# Side-chain requirements of a minibinder against a FeoA-like domain

The target was a ferrous iron transporter FeoA-like domain-containing protein from Betaproteobacteria. Its binding site combined a set of strands, their neighbouring loops and an adjoining helical surface, which a 93-residue minibinder faced with two helices. All structures and binding effects described here were computed, and none was measured.

Target sequence: MQRTHMTLDQASLNQPLIVRAVHAFKAPSEWVHWLEDIGFIAGEHAMILKRPLISGGALVVRIGLSTFALHPEEAACVEVTALI

Starting binder sequence: GEEQRRRDVAIIAQAIRDLLAALQIAQRRRAAGSSPEGAERDLALAKRLFKIFLQLVEAFAELGPVEEERRTVGRLIEETRASFEAFLEKMAQ

Predicted complex (target, then binder):
């Protein structure tokens, strides 16, 4: 069985998502803690509201009832699935 | 258009408010006497949020906000900047 991760940074603008998990991958492990602290927990609803105007800029993401800006590296830690 | 700009301004303003709220959580943990590991995590968090905050300020300016938006969001921006700078200055001691 193929394991295919879709990460938040790969999602389309305004695509409804469900958070599956937060993984460090190559990132520092403390990133998992703070992402979870601001709401990126399994089962939570997420959506990219705005992509950056400049390369490497922050994505603006809704997570639950909150809105945050994330760097693409941070968003890449967040495993998501499409909400149909 | 004007409708899209208004939406984008509101989105960015909300993101700035949520960054400030996240910083305030870190401030409360510091006031409650968090562990040395917790203090280091809170400092790292604040630095990352401040970097993203600065990018949001740039994105706001690029939207071409109208005078009312500049005034209201500008006050939020200055309040948030002051809070971040105060926290980061204190943690550098």

In the starting model, binder helix 1 lay against target strand residues L49, K50, V60 and S66 to F68. Helix 2 met target W31, W34, A69 and H71. Each round was compared with the baseline, the best design up to that point, and mutations were carried forward only where stated.

## The strand face and the edges of the site

Round 1 tested A15L in binder helix 1, where alanine made light contact with target V60, T67 and A69. The variant was a poorer predicted binder. It could not be placed on the target with confidence, so its contacts were uncertain. Leucine probably needed more room than was available between the helix and the strands.

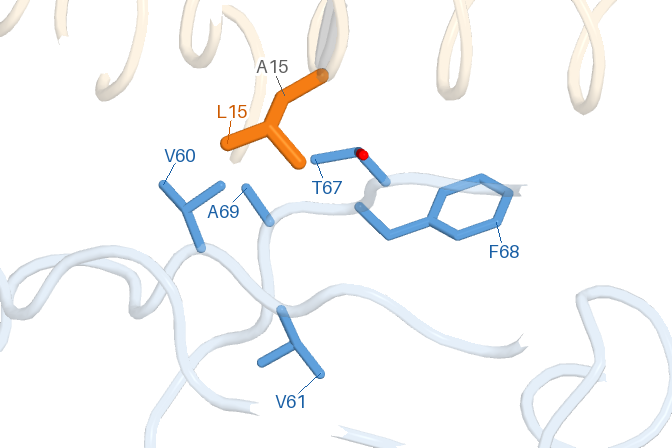
A15L overlaid on the baseline pose near target V60, T67 and A69, with the old side chain in gray, the new one in orange and target residues in blue. The close-ups each come from a single predicted structure, whose polar contacts are dashed; the description keeps to bonds found in a majority of the models.

Round 2 introduced E58Q in helix 2, at a glutamate that only grazed target I54. Predicted affinity was essentially unchanged. The glutamine had no consistent partner, while elsewhere binder A15 settled against target T67 and binder L19 against target F68. The charge at this peripheral position appeared to matter little.

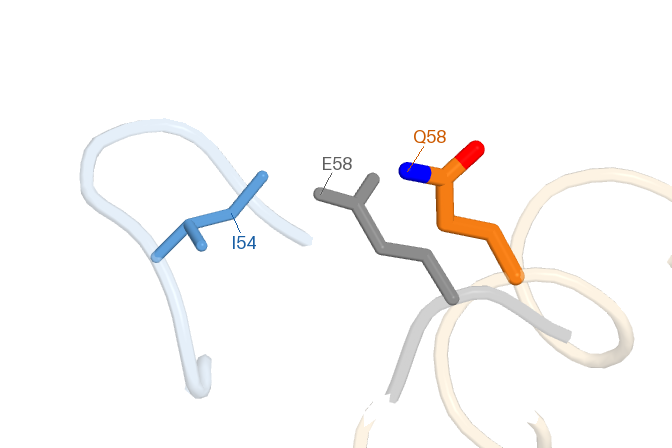
Binder mutation E58Q beside target I54.

In round 3, A15H replaced the same alanine that lay close to target V60, T67 and A69. This design came out behind in the prediction, and no reliable bound arrangement emerged. An aliphatic chain and a polar ring had now fared alike here, which pointed to size as the likely obstacle.

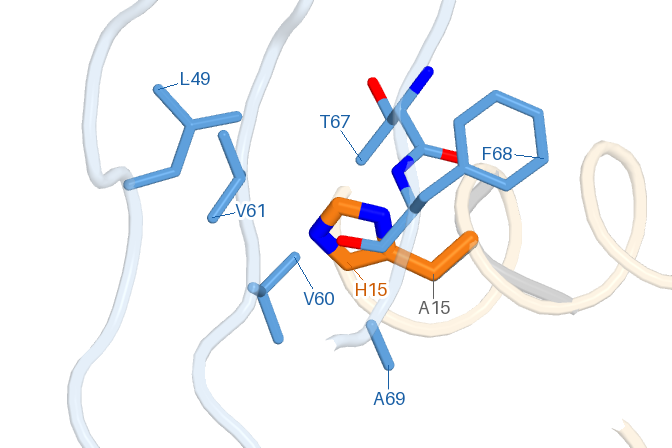
A15H overlaid on the baseline pose, with target L49, V60, T67 and A69.

Round 4 tested L63F in helix 2, where leucine brushed target K50. The prediction placed it level with the baseline. Phenylalanine rested more fully on K50, but binder I11 lost its packing against target L49, so the gain and the loss may have cancelled.

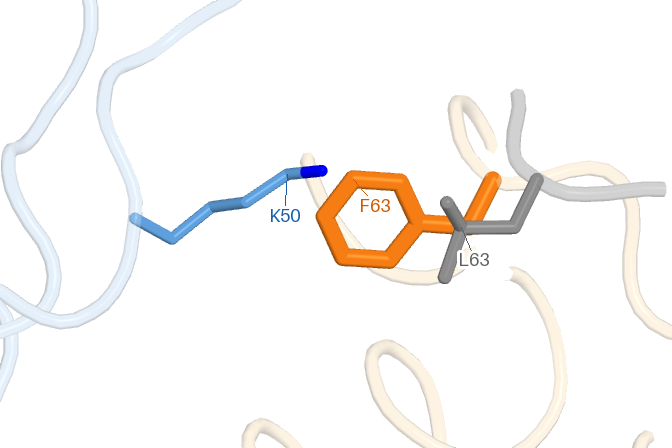
Binder mutation L63F next to target K50.

## Around target W34 and along the strands

Round 5 made L45V, shortening a helix 2 side chain that lay against target W34. Predicted binding stayed about the same. Valine still reached the tryptophan, suggesting that either aliphatic residue could cover this part of the ring.

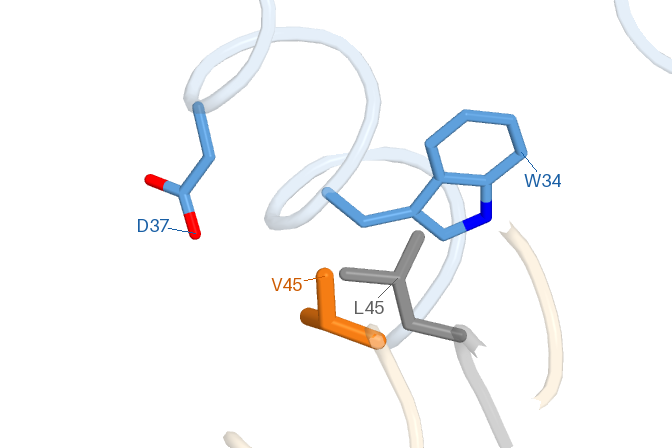
Binder mutation L45V with target W34 and D37.

Round 6 combined R48Y and I52E in helix 2. The arginine had contacted target W31 and W34, and the isoleucine had contacted target A69. The pair was predicted to destabilize the complex, and the model gave no dependable binding geometry. Burying a carboxylate in place of isoleucine could have been costly, as could fitting a rigid ring beside the tryptophans, but the two effects were not separated.

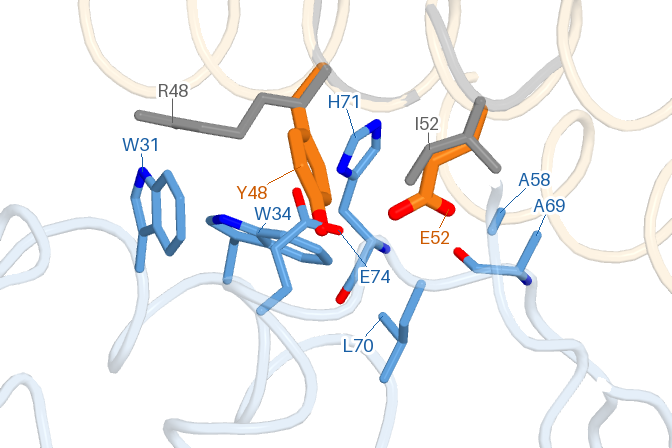
R48Y and I52E overlaid on the baseline pose, among target W31, W34, A69, L70 and E74.

Round 7 paired D18N with R48E. Binder D18 had lain along target S66, T67 and F68 and hydrogen-bonded to the T67 backbone, while binder R48 had rested on the two target tryptophans. Predicted affinity was lower, and the variant's position on the target was uncertain. Glutamate may have been repelled by acidic target residues such as E74, or asparagine may have disturbed the backbone bond. Neither mutation could be blamed alone.

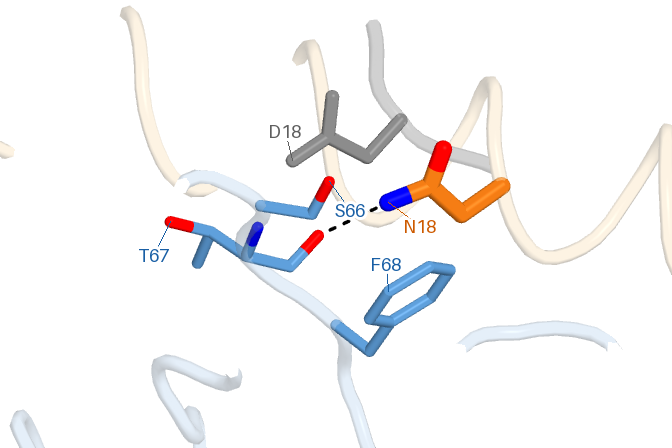
Binder mutation D18N with target S66, T67 and F68.

In round 8, I11E changed a helix 1 residue that sat on target L49 and V60. The variant fell behind the baseline in the prediction and yielded no trustworthy contacts. A charged group was probably a poor match for this aliphatic patch, where it would shed water without gaining a polar partner.

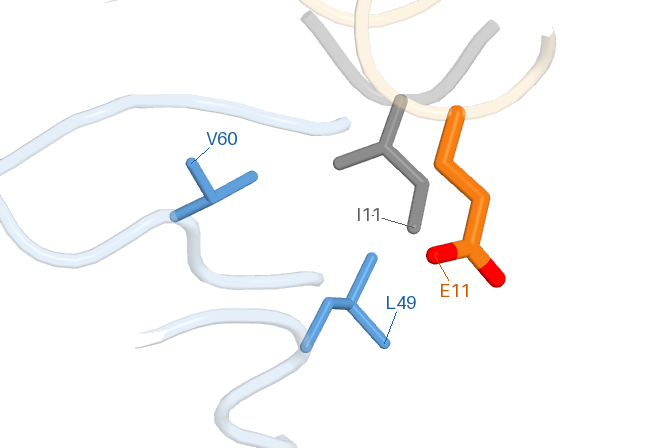
Binder mutation I11E facing target L49 and V60.

## The rim and the aromatic surface

Round 9 brought together A44V and L63V in helix 2. The alanine had no regular target contact, and the leucine lay at the edge of target K50. The double mutant was a better predicted binder and became the baseline. Binder V44 lightly touched target E30, and V63 stayed in marginal contact with target K50. Elsewhere, binder R41 formed a salt bridge with target D37, and binder A15 and L19 packed against target T67 and F68, respectively. The benefit may have come from a small shift in how the helices sat, though it could not be assigned to either valine.

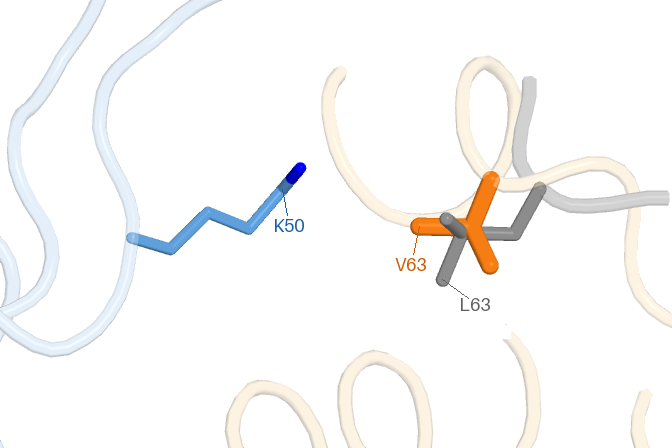
Binder mutation L63V beside target K50.

Round 10 tested L19S in helix 1, where leucine now leaned on target F68. Predicted affinity was higher, and the serine was kept. It made only slight contact with F68. Binder R7 gained a hydrogen bond to target N14, while binder Q55 stopped packing against target H71. A small polar residue may have suited this spot better than a bulky hydrophobic one, even though it offered less direct contact.

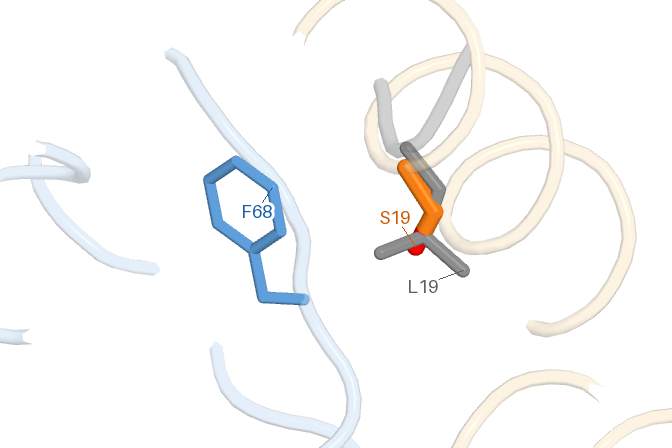
Binder mutation L19S next to target F68.

Round 11 introduced R48A. In the baseline, this arginine lay against target W31, W34 and E74 and formed a salt bridge with E74. The variant came out far ahead in the prediction and was carried forward. Alanine retained only the W34 contact, and binder Q55 regained its packing on target H71. The long, charged side chain had probably cost more in crowding or desolvation than its salt bridge returned, whereas a methyl group could sit close to the tryptophan.

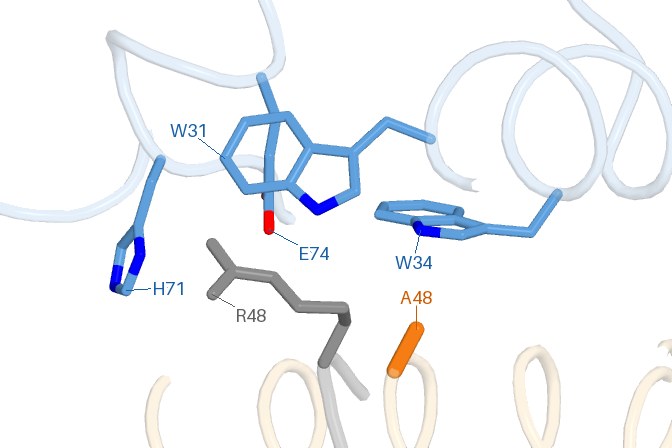
Binder mutation R48A with target W31, W34, H71 and E74.

## Along the target strand from S66 to L70

Round 12 made D18S, at an aspartate that contacted target S66 and F68 and hydrogen-bonded to the backbone of target T67. The prediction showed no appreciable change. Serine kept that bond and touched all three residues, although the bond from binder R7 to target N14 disappeared. A hydroxyl seemed able to stand in for the carboxylate, implying that the negative charge was dispensable.

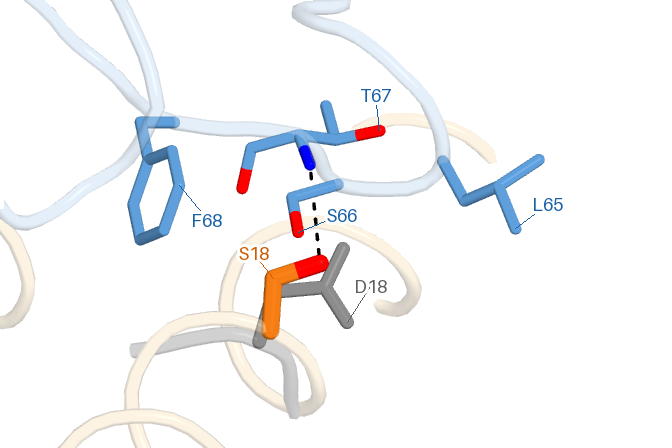
Binder mutation D18S alongside target L65, S66, T67 and F68.

Round 13 combined I52L and V63Y. The isoleucine had packed against target W34 and A69, and the valine had just reached target K50. Predicted affinity remained near that of the baseline. Binder L52 contacted target W34, F68 and L70, and Y63 lay against target K50. New hydrogen bonds joined binder Q55 to target E74 and the A69 backbone, and binder E62 to the target L53 backbone. Meanwhile, binder R7, D18 and R41 lost contacts with target N14, F68 and H33, respectively. The interface appeared to have exchanged one set of interactions for another of similar value.

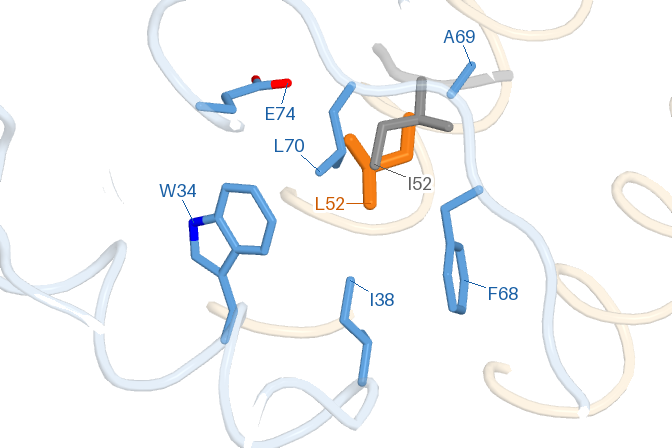
Binder mutation I52L among target W34, F68, A69 and L70.

In round 14, S19I replaced the serine that skimmed target F68. The result was a much poorer predicted binder. Isoleucine touched F68 no more than serine had, and binder R7 lost its bond to target N14. That bond had also vanished in neutral rounds, so the contacts did not explain the size of the drop. Since serine outranked both leucine and isoleucine, hydrophobic bulk seemed unfavorable here.

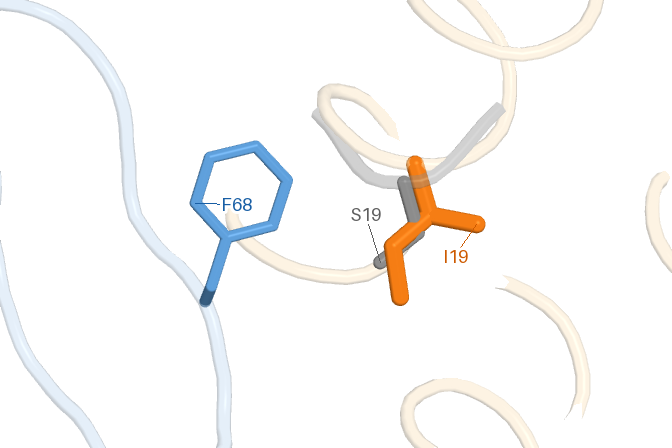
Binder mutation S19I beside target F68.

Round 15 tested D18A, removing the carboxylate that lay by target S66 and F68 and bonded to the T67 backbone. The mutation was predicted to destabilize the complex strongly. Alanine made only a glancing contact with T67 and no hydrogen bond. Binder I52 and E62 gained contacts elsewhere, while binder R7 and L45 lost theirs with target N14 and W34. Set beside the tolerated serine, this result suggested that the backbone hydrogen bond was the main contribution of position 18.

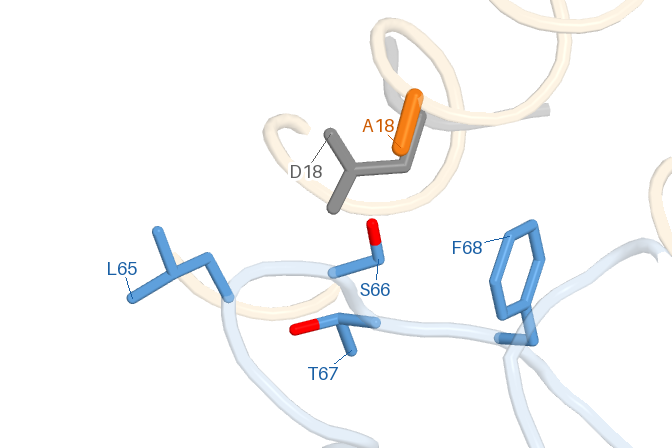
Binder mutation D18A with target L65, S66, T67 and F68.

Round 16 introduced I52W where isoleucine sat against target W34 and A69. Predicted affinity was far lower. Tryptophan kept both contacts, extended to target I38, L70 and E74, and hydrogen-bonded to E74, so the contacts alone gave no reason for the decline. The indole may have been too large to fit at the centre of the interface without strain.

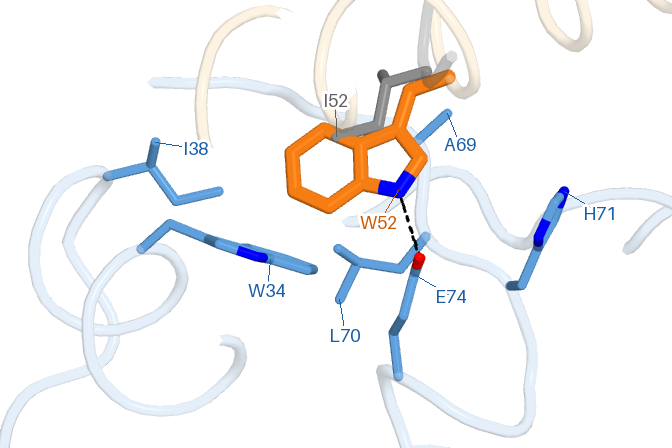
Binder mutation I52W among target W34, I38, A69, L70 and E74.

Round 17 made Q14N in binder helix 1, where glutamine by then only grazed target T67. The variant and the baseline were about even in the prediction. The shorter amide had no persistent target contact, which suggested that the original one had contributed little.

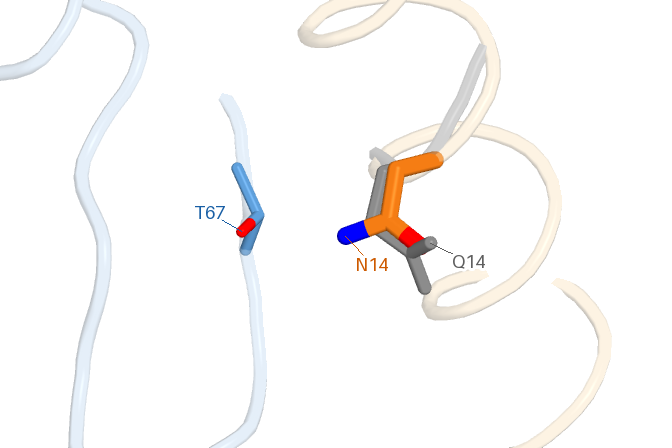
Binder mutation Q14N near target T67.

Round 18 tested L56Q in helix 2, at a leucine that rested on target A69. The mutation was predicted to stabilize the complex greatly and was retained. Glutamine preserved the packing and added a hydrogen bond to the A69 backbone, to which binder Q55 now also bonded. Binder I52 shifted from target A69 to F68 and L70. The amide probably satisfied a backbone polar group that leucine could only cover, and the repacking of I52 may have added to the gain.

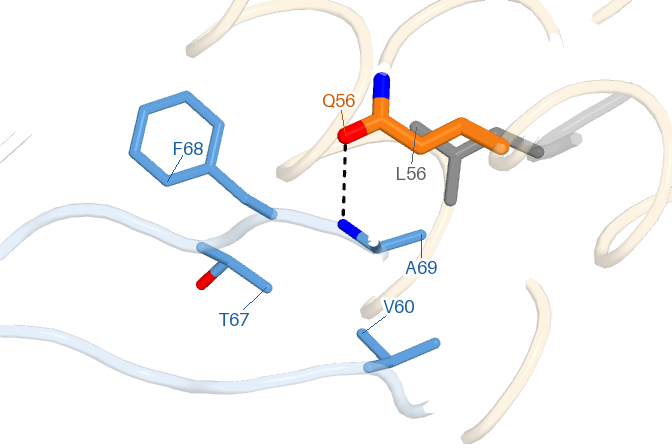
Binder mutation L56Q with target V60, T67, F68 and A69.

## The interface as a whole

The best design in the series came from round 18 and carried L19S, A44V, R48A, L56Q and L63V. It was a far better predicted binder than the starting design, and its interface was modelled with confidence.

Final binder sequence: GEEQRRRDVAIIAQAIRDSLAALQIAQRRRAAGSSPEGAERDLVLAKALFKIFLQQVEAFAEVGPVEEERRTVGRLIEETRASFEAFLEKMAQ

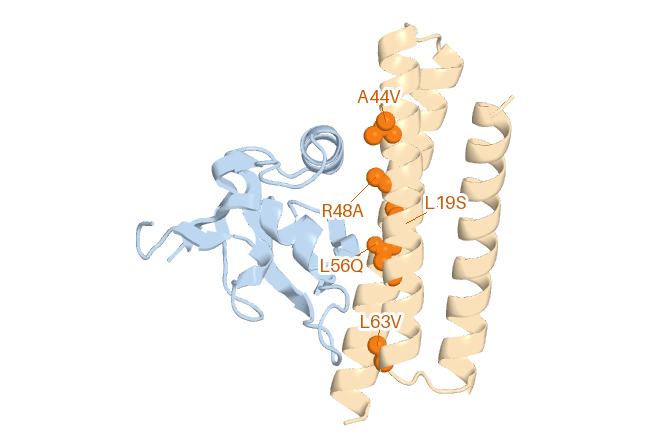
The whole final complex, with the target in pale blue, the binder in pale orange and the side chains that differ from the start as orange spheres.

The predictions favored a binder that combined modest hydrophobic side chains with hydrogen bonds to the target's strand backbone. Those bonds came from aspartate or serine at binder position 18, facing target T67, and from glutamines at 55 and 56, facing target A69. Hydrophobic packing came from binder I11 on target L49 and V60, leucine or valine at binder position 45 on target W34, and binder I52 on target W34, F68 and L70. Salt bridges from binder R41, K51 and E62 to target D37, E74 and K50, respectively, completed the modelled interface, although those positions were never varied.

Small residues were favored at three binder positions: alanine at 15 and 48, and serine at 19. Positions 14, 58 and 63 tolerated the single mutations tried. The predictions argued against larger side chains at 15, hydrophobic bulk at 19, arginine at 48, tryptophan at 52, a negative charge at 11 and the loss of hydrogen bonding at 18.